Researcher: The target is a bacterial DUF411 domain-containing protein: MNKYQAGLWLAMGVGLALSACARSPDSATAGTSVVSAEMSPVALPPVLVHKDPACGCCHLWVEHLRKAGFQVEARDEDDLNPIKQRLGVPHGKGSCHTAEIDGYVIEGHVPVQDIHRLLVERPRARGLVLAGMPAGSPGMELPDDSVSPFTVELVLMDGSTQAFSQHGGEAAP

The starting minibinder is: RRLRADPEDLRERSVELDGERVELDRDGYVLEPHVFPIETDEGVREYELRQAFWFRRGDELFVIFDFRRGDDRELYQARFTLR

Co-folded model of the target and the binder:
Amino acid sequence: MNKYQAGLWLAMGVGLALSACARSPDSATAGTSVVSAEMSPVALPPVLVHKDPACGCCHLWVEHLRKAGFQVEARDEDDLNPIKQRLGVPHGKGSCHTAEIDGYVIEGHVPVQDIHRLLVERPRARGLVLAGMPAGSPGMELPDDSVSPFTVELVLMDGSTQAFSQHGGEAAP
Amino acid sequence: RRLRADPEDLRERSVELDGERVELDRDGYVLEPHVFPIETDEGVREYELRQAFWFRRGDELFVIFDFRRGDDRELYQARFTLR
């Protein structure tokens, strides 16, 4: 059995203090060492994407999901507004496609990383929105690989939103 | 398994798994091929790490690993306590 017993990795260098004048340890450094973790298999829920037939970019976003292992059904819709309303997409936060995954709405070009986080955290919420089609977001890539700043927002059950993740720009966290 | 990631430098896209540093693009895809042994029901097999995502919740780090070997895909979640 190849068990990788996790060594606790602490990037803590302890400065040796042999005398009163010894250098204090200044060792809480970058990098977080992590102890053993059991890796658990992940089964991804299926994704249903409602899209405007005139939306040319949504298939590029769907390609990101499929590359990440999601099973995606895309469905053309004559009118997305009733679907957005049913799923709780806030006014002014819409895009040309609206997806459903495991009881959550995913509105717009949301990065796969955020979808994974949502499915792990399972907050009591409607889902995630990324309004519009920000340049450089997944499926809106620019030739120079630049990313305009954008915020993915969590939609709370009361319809208000809060920041979920920040992407792009020099000021991104 | 042994994982190191810098939760304060999310713009430096890399993770260290089993002592091997893996560089990632903005979408979490591995830039250079890296192969890891994975224990399966059929024994230890070598899989290529294709993508990784991580995020922090309190003192925990969650990582989703996408391992592939031919047409086989193994997605794994790992949870690490930070200390």

How does it sit?

Modeller: All structures and outcomes here are computed, with nothing measured experimentally. The binder's sixth strand forms backbone hydrogen bonds with a target loop at Ser40 and Val42. Its fourth and fifth strands cover the target helix spanning Val112 to Glu121.

Researcher: The first step combines R2T and Y29F. Binder Arg2 grazes target Val34, and binder Tyr29 rests against target Lys67. What happens?

Modeller: The pair is predicted to stabilize the complex and becomes the working design. Both contacts persist, while binder Asp27 gains target His64 and binder Phe67 loses target Met39. Phenylalanine may suit lysine's hydrocarbon stem, but neither edit can be credited alone.

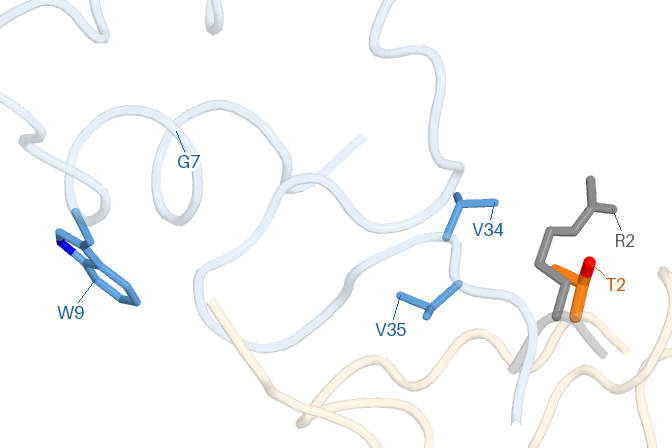
R2T near target Val34 and Val35, with the old side chain gray, the new one orange and target residues blue. Only one of the repeated predictions is pictured each time, with dashes for its possible hydrogen bonds; the text follows the consensus of the predictions, so the two can differ.

Researcher: What about R4V with A5H? Binder Arg4 lies against target Val34, and binder Ala5 brushes target Thr32.

Modeller: They are predicted to destabilize the complex and are dropped. Valine only skims target Thr32 and Val34, and histidine finds no lasting partner. Position 4 may need a longer reach.

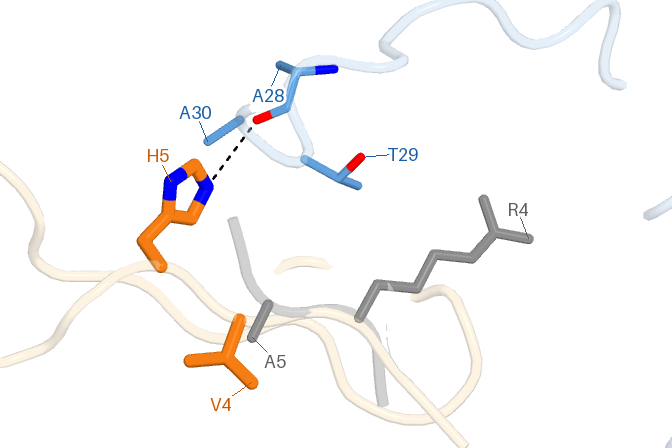
R4V and A5H near target Ala28, Thr29 and Ala30, with the old binder overlaid on the new pose.

Researcher: And R4K with W54Y? Binder Arg4 meets target Val34, while binder Trp54 hydrogen-bonds through its backbone to target Gln113.

Modeller: Predicted stability is about unchanged, so the working design stays. Lysine reaches target Thr32 and Val34, and tyrosine keeps the backbone bond. Both edits conserve side-chain character, which probably explains the tolerance.

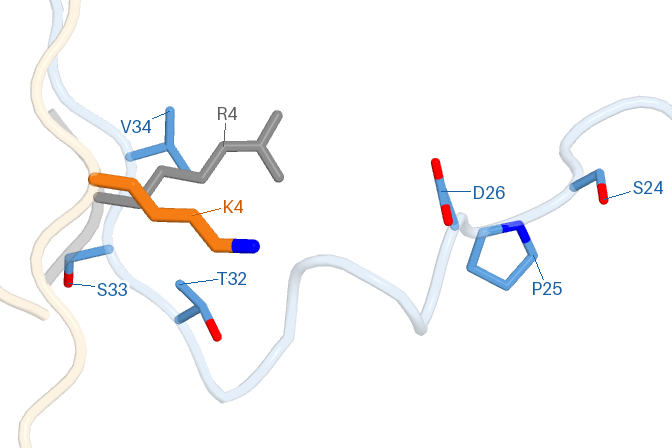
R4K near target Thr32, Ser33 and Val34.

Researcher: How does R4T fare, replacing that same arginine beside target Val34?

Modeller: It is predicted to destabilize the complex, so arginine remains. Threonine makes no steady contact and the binder shifts, separating its Asp27 from target His64, although its Arg57 gains a salt bridge to target Glu121. Together, these variants suggest position 4 prefers a long, positively charged side chain.

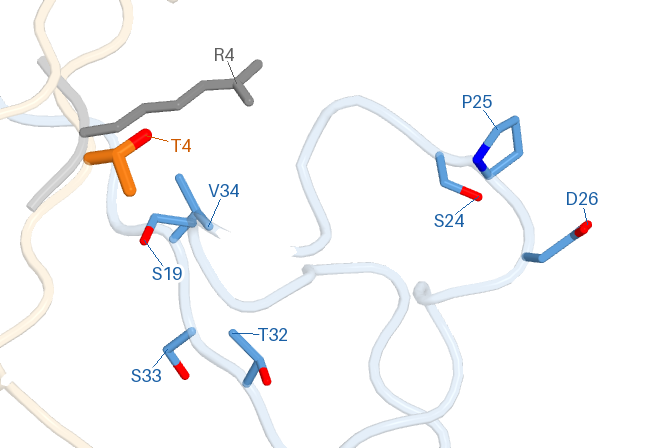
R4T near target Thr32, Ser33 and Val34.

Researcher: Binder Phe53 touches target Ala68, Val112, Gln113 and His116. What does F53M do?

Modeller: The prediction is a destabilized complex, and the edit is set aside. The binder cannot be placed reliably, so its new contacts are unknown. Flexible methionine may fit this spot poorly.

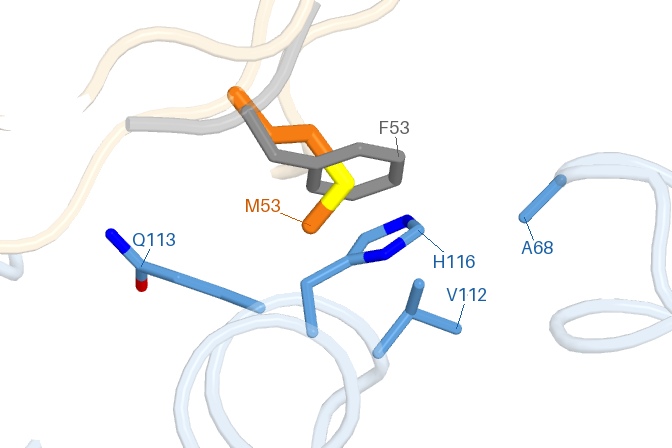
F53M overlaid on the earlier pose, beside target Ala68, Val112, Gln113 and His116.

Researcher: Next come F29R and Q77F. Binder Phe29 leans on target Lys67, and binder Gln77 pairs its backbone with target Ser40.

Modeller: Together they are predicted to destabilize the complex greatly, and neither is kept. No dependable placement emerges. Arginine might repel the lysine, or phenylalanine might crowd the target loop.

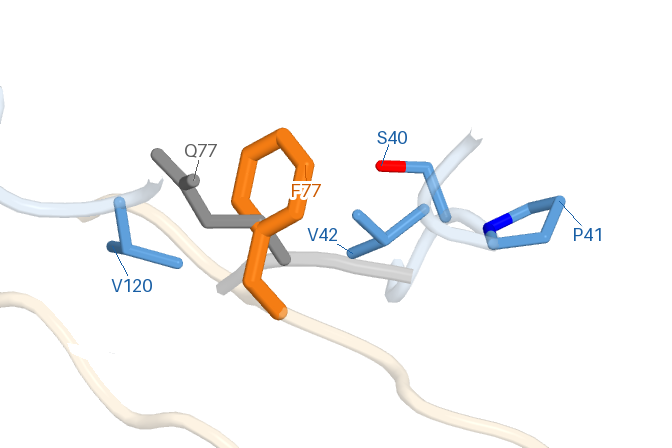
Q77F near target Ser40, Pro41, Val42 and Val120.

Researcher: What of R1Q with R73Y? Binder Arg1 has a backbone bond to target Ala37 and touches target Met39. Binder Arg73 hydrogen-bonds to the backbone of target Lys67 and covers target Gly69.

Modeller: Strong destabilization is predicted, so both arginines stay. The variant's position is uncertain. Tyrosine may be unable to mimic arginine's bond to the backbone, but either edit could be responsible.

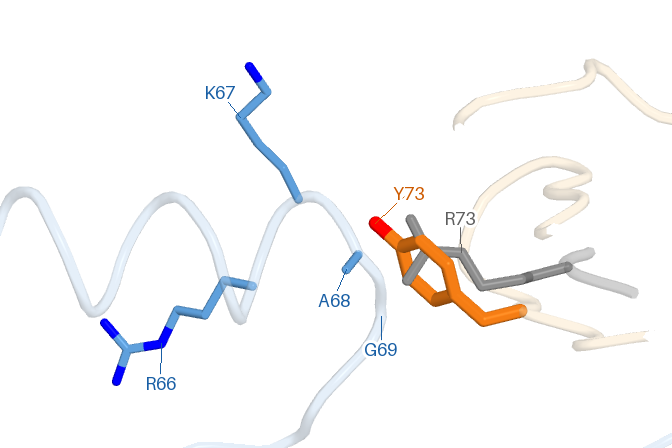
R73Y near target Arg66, Lys67, Ala68 and Gly69.

Researcher: Binder Phe62 sits against target Val120. How about F62L?

Modeller: This edit is predicted to destabilize the complex and is left behind. Leucine still meets the valine. Despite gains elsewhere, binder Trp54 loses its bond to target Gln113 and binder Phe53 leaves target Ala68, suggesting poorer seating of the fourth strand.

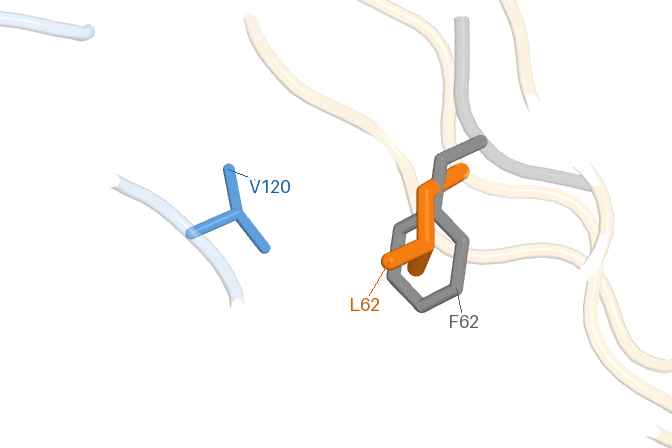
F62L beside target Val120.

Researcher: And F62V, replacing the same ring against target Val120?

Modeller: Valine is predicted to stabilize the complex and enters the working design. It has no persistent target contact, but the binder shifts and its Phe55 gains target His116. A short, beta-branched residue suits a strand and may permit a resettling that leucine does not.

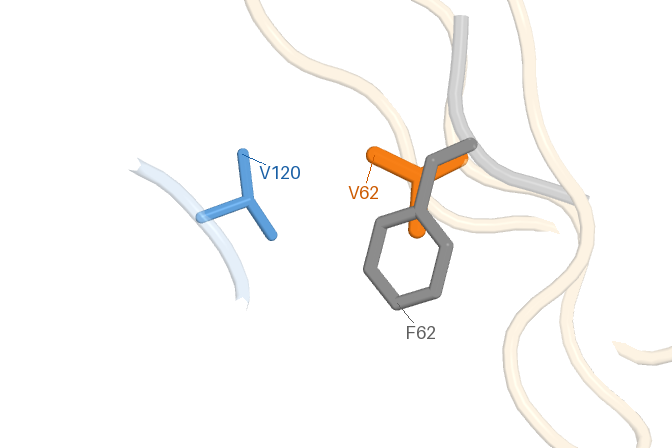
F62V with target Val120.

Researcher: The next step pairs F55Q and V62R. Binder Phe55 spans target His116, Arg117 and Val120, while binder Val62 has no regular partner.

Modeller: The complex is predicted to be greatly destabilized, so the working design stands. With no trustworthy placement, the cause is unclear. Losing the ring or adding a long, charged side chain could disturb the fit against the helix.

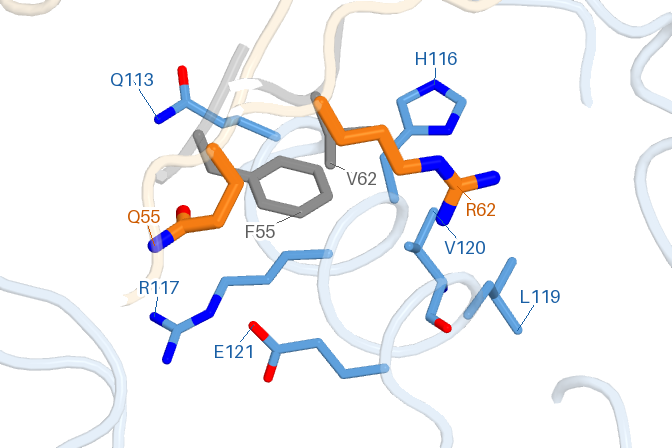
F55Q and V62R overlaid on the earlier pose, near target His116, Arg117, Val120 and Glu121.

Researcher: What about R13N with R73H? Binder Arg13 makes no sustained contact, and binder Arg73 still engages target Lys67 and Gly69.

Modeller: These are predicted to destabilize the complex severely and are discarded. Histidine retains the bond and the packing, but the binder moves and its Phe55 loses target His116. The contacts do not explain so large an effect.

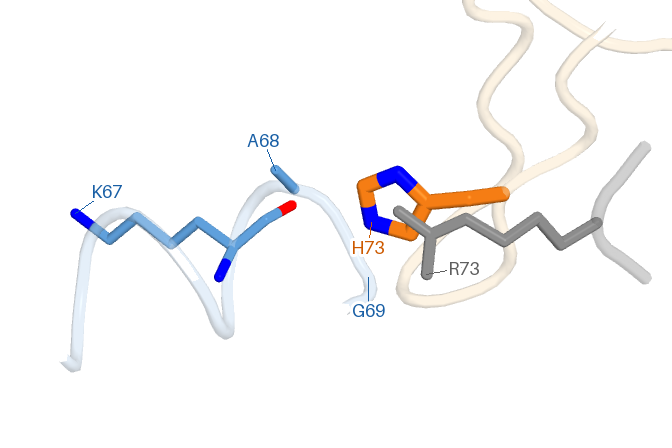
R73H near target Lys67, Ala68 and Gly69.

Researcher: Now take F53T with Q77T. Binder Phe53 contacts target Val112, Gln113 and His116, and binder Gln77 has its backbone bond to target Ser40.

Modeller: This combination is predicted to stabilize the complex and is carried forward. Binder Thr53 touches target Gln113 and His116, hydrogen-bonding to the histidine. Binder Thr77 keeps the backbone bond and adds target Val42. As the binder shifts, its Phe29 reaches target Ala68, and its Phe55 trades target His116 for Glu121. The new hydrogen bond may help, though this step cannot separate the edits.

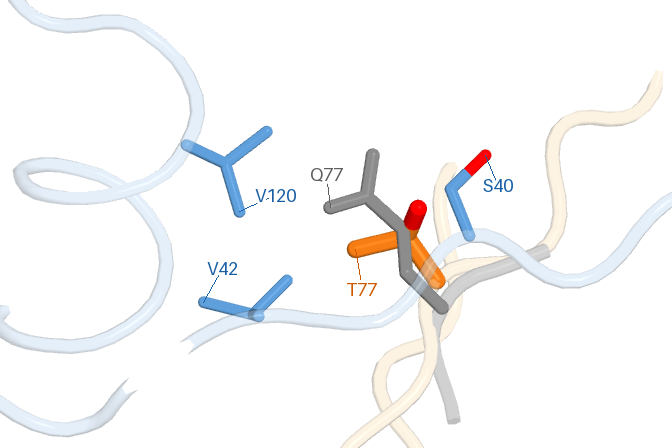
Q77T near target Ser40, Val42 and Val120.

Researcher: What does T53F do alone, replacing the threonine that meets target Gln113 and bonds to target His116?

Modeller: It is predicted to destabilize the complex greatly, so threonine stays. The ring regains target Val112 but lacks the hydrogen bond, and binder Phe29 slips off target Ala68. This histidine appears to favor a compact polar partner, which also fits the methionine result.

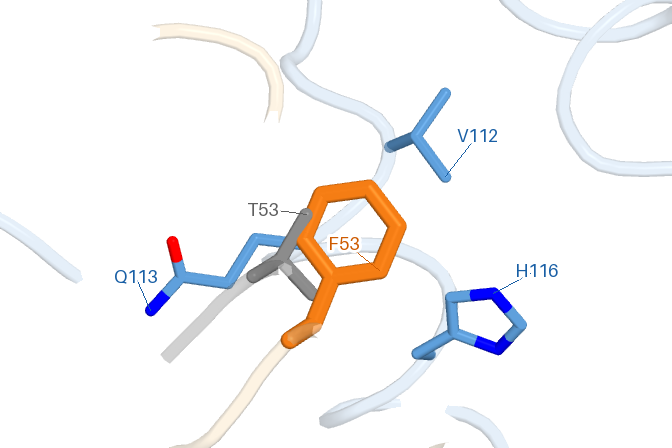
T53F beside target Val112, Gln113 and His116.

Researcher: And T77Q alone? Binder Thr77 bonds to target Ser40 and touches target Val42.

Modeller: Glutamine is predicted to stabilize the complex and joins the working design. In a shifted pose, it keeps those contacts and also lies against target Ser40 and Val120, probably thanks to its length. The earlier paired gain therefore seems to come from F53T.

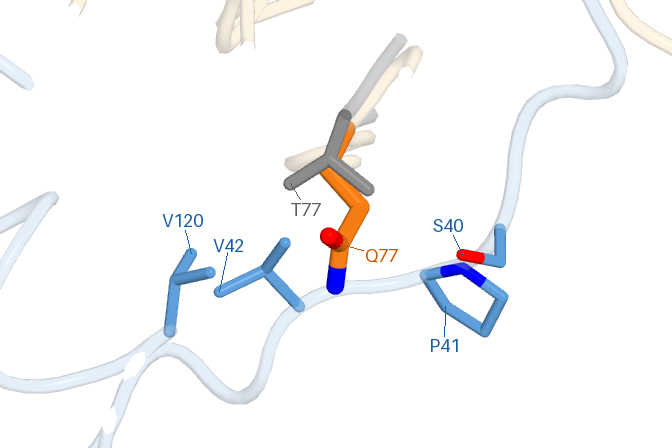
T77Q near target Ser40, Pro41, Val42 and Val120.

Researcher: Binder Phe55 now covers target Arg117, Val120 and Glu121. What follows from F55E?

Modeller: A large destabilization is predicted, and the edit is rejected. No reliable arrangement emerges. Glutamate probably sacrifices nonpolar packing and brings a like charge near target Glu121.

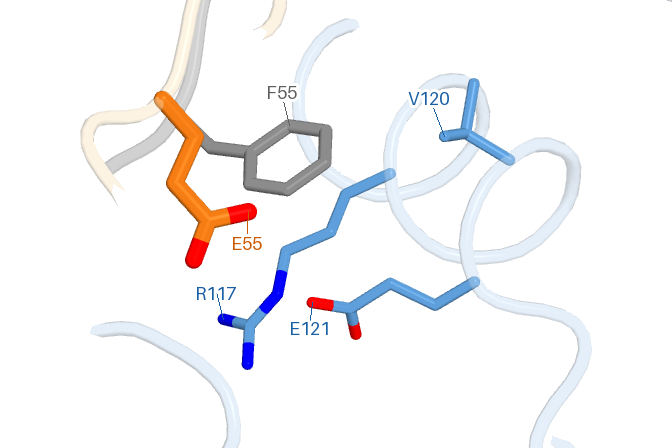
F55E overlaid on the earlier pose, near target Arg117, Val120 and Glu121.

Researcher: Which design ranks highest overall?

Modeller: The one carrying R2T, Y29F, F53T and F62V: RTLRADPEDLRERSVELDGERVELDRDGFVLEPHVFPIETDEGVREYELRQATWFRRGDELVVIFDFRRGDDRELYQARFTLR

Its complex is predicted to be far more stable than the starting one, and its interface is modelled with confidence.

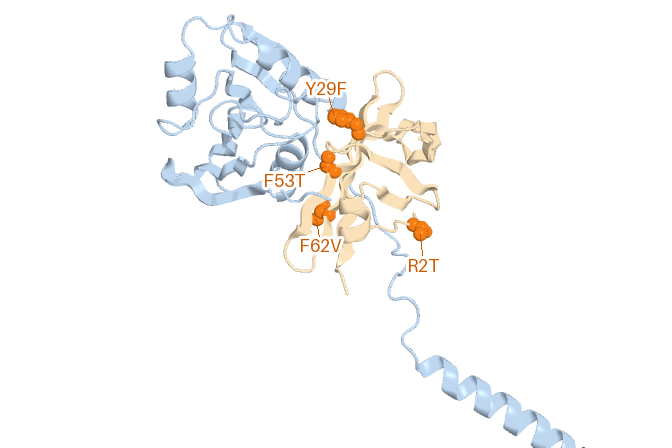
The final complex, with the target pale blue, the binder pale orange and side chains that differ from the start as orange spheres.

Researcher: What does this target want from a binder?

Modeller: The predictions favor backbone pairing from binder Leu75 and Gln77 to target Val42 and Ser40, with aromatic side chains around target Met39. Along the target helix, they favor binder Thr53 bonding to target His116, binder Phe55 covering target Arg117 and Val120, and a small valine at binder position 62. Elsewhere on the binder, they support a long, positive side chain at position 4 and, less certainly because those edits come in pairs, keeping Arg1, Phe29 and Arg73. They disfavor bulky nonpolar residues at 53, negative charge at 55, leucine at 62 and short side chains at 4.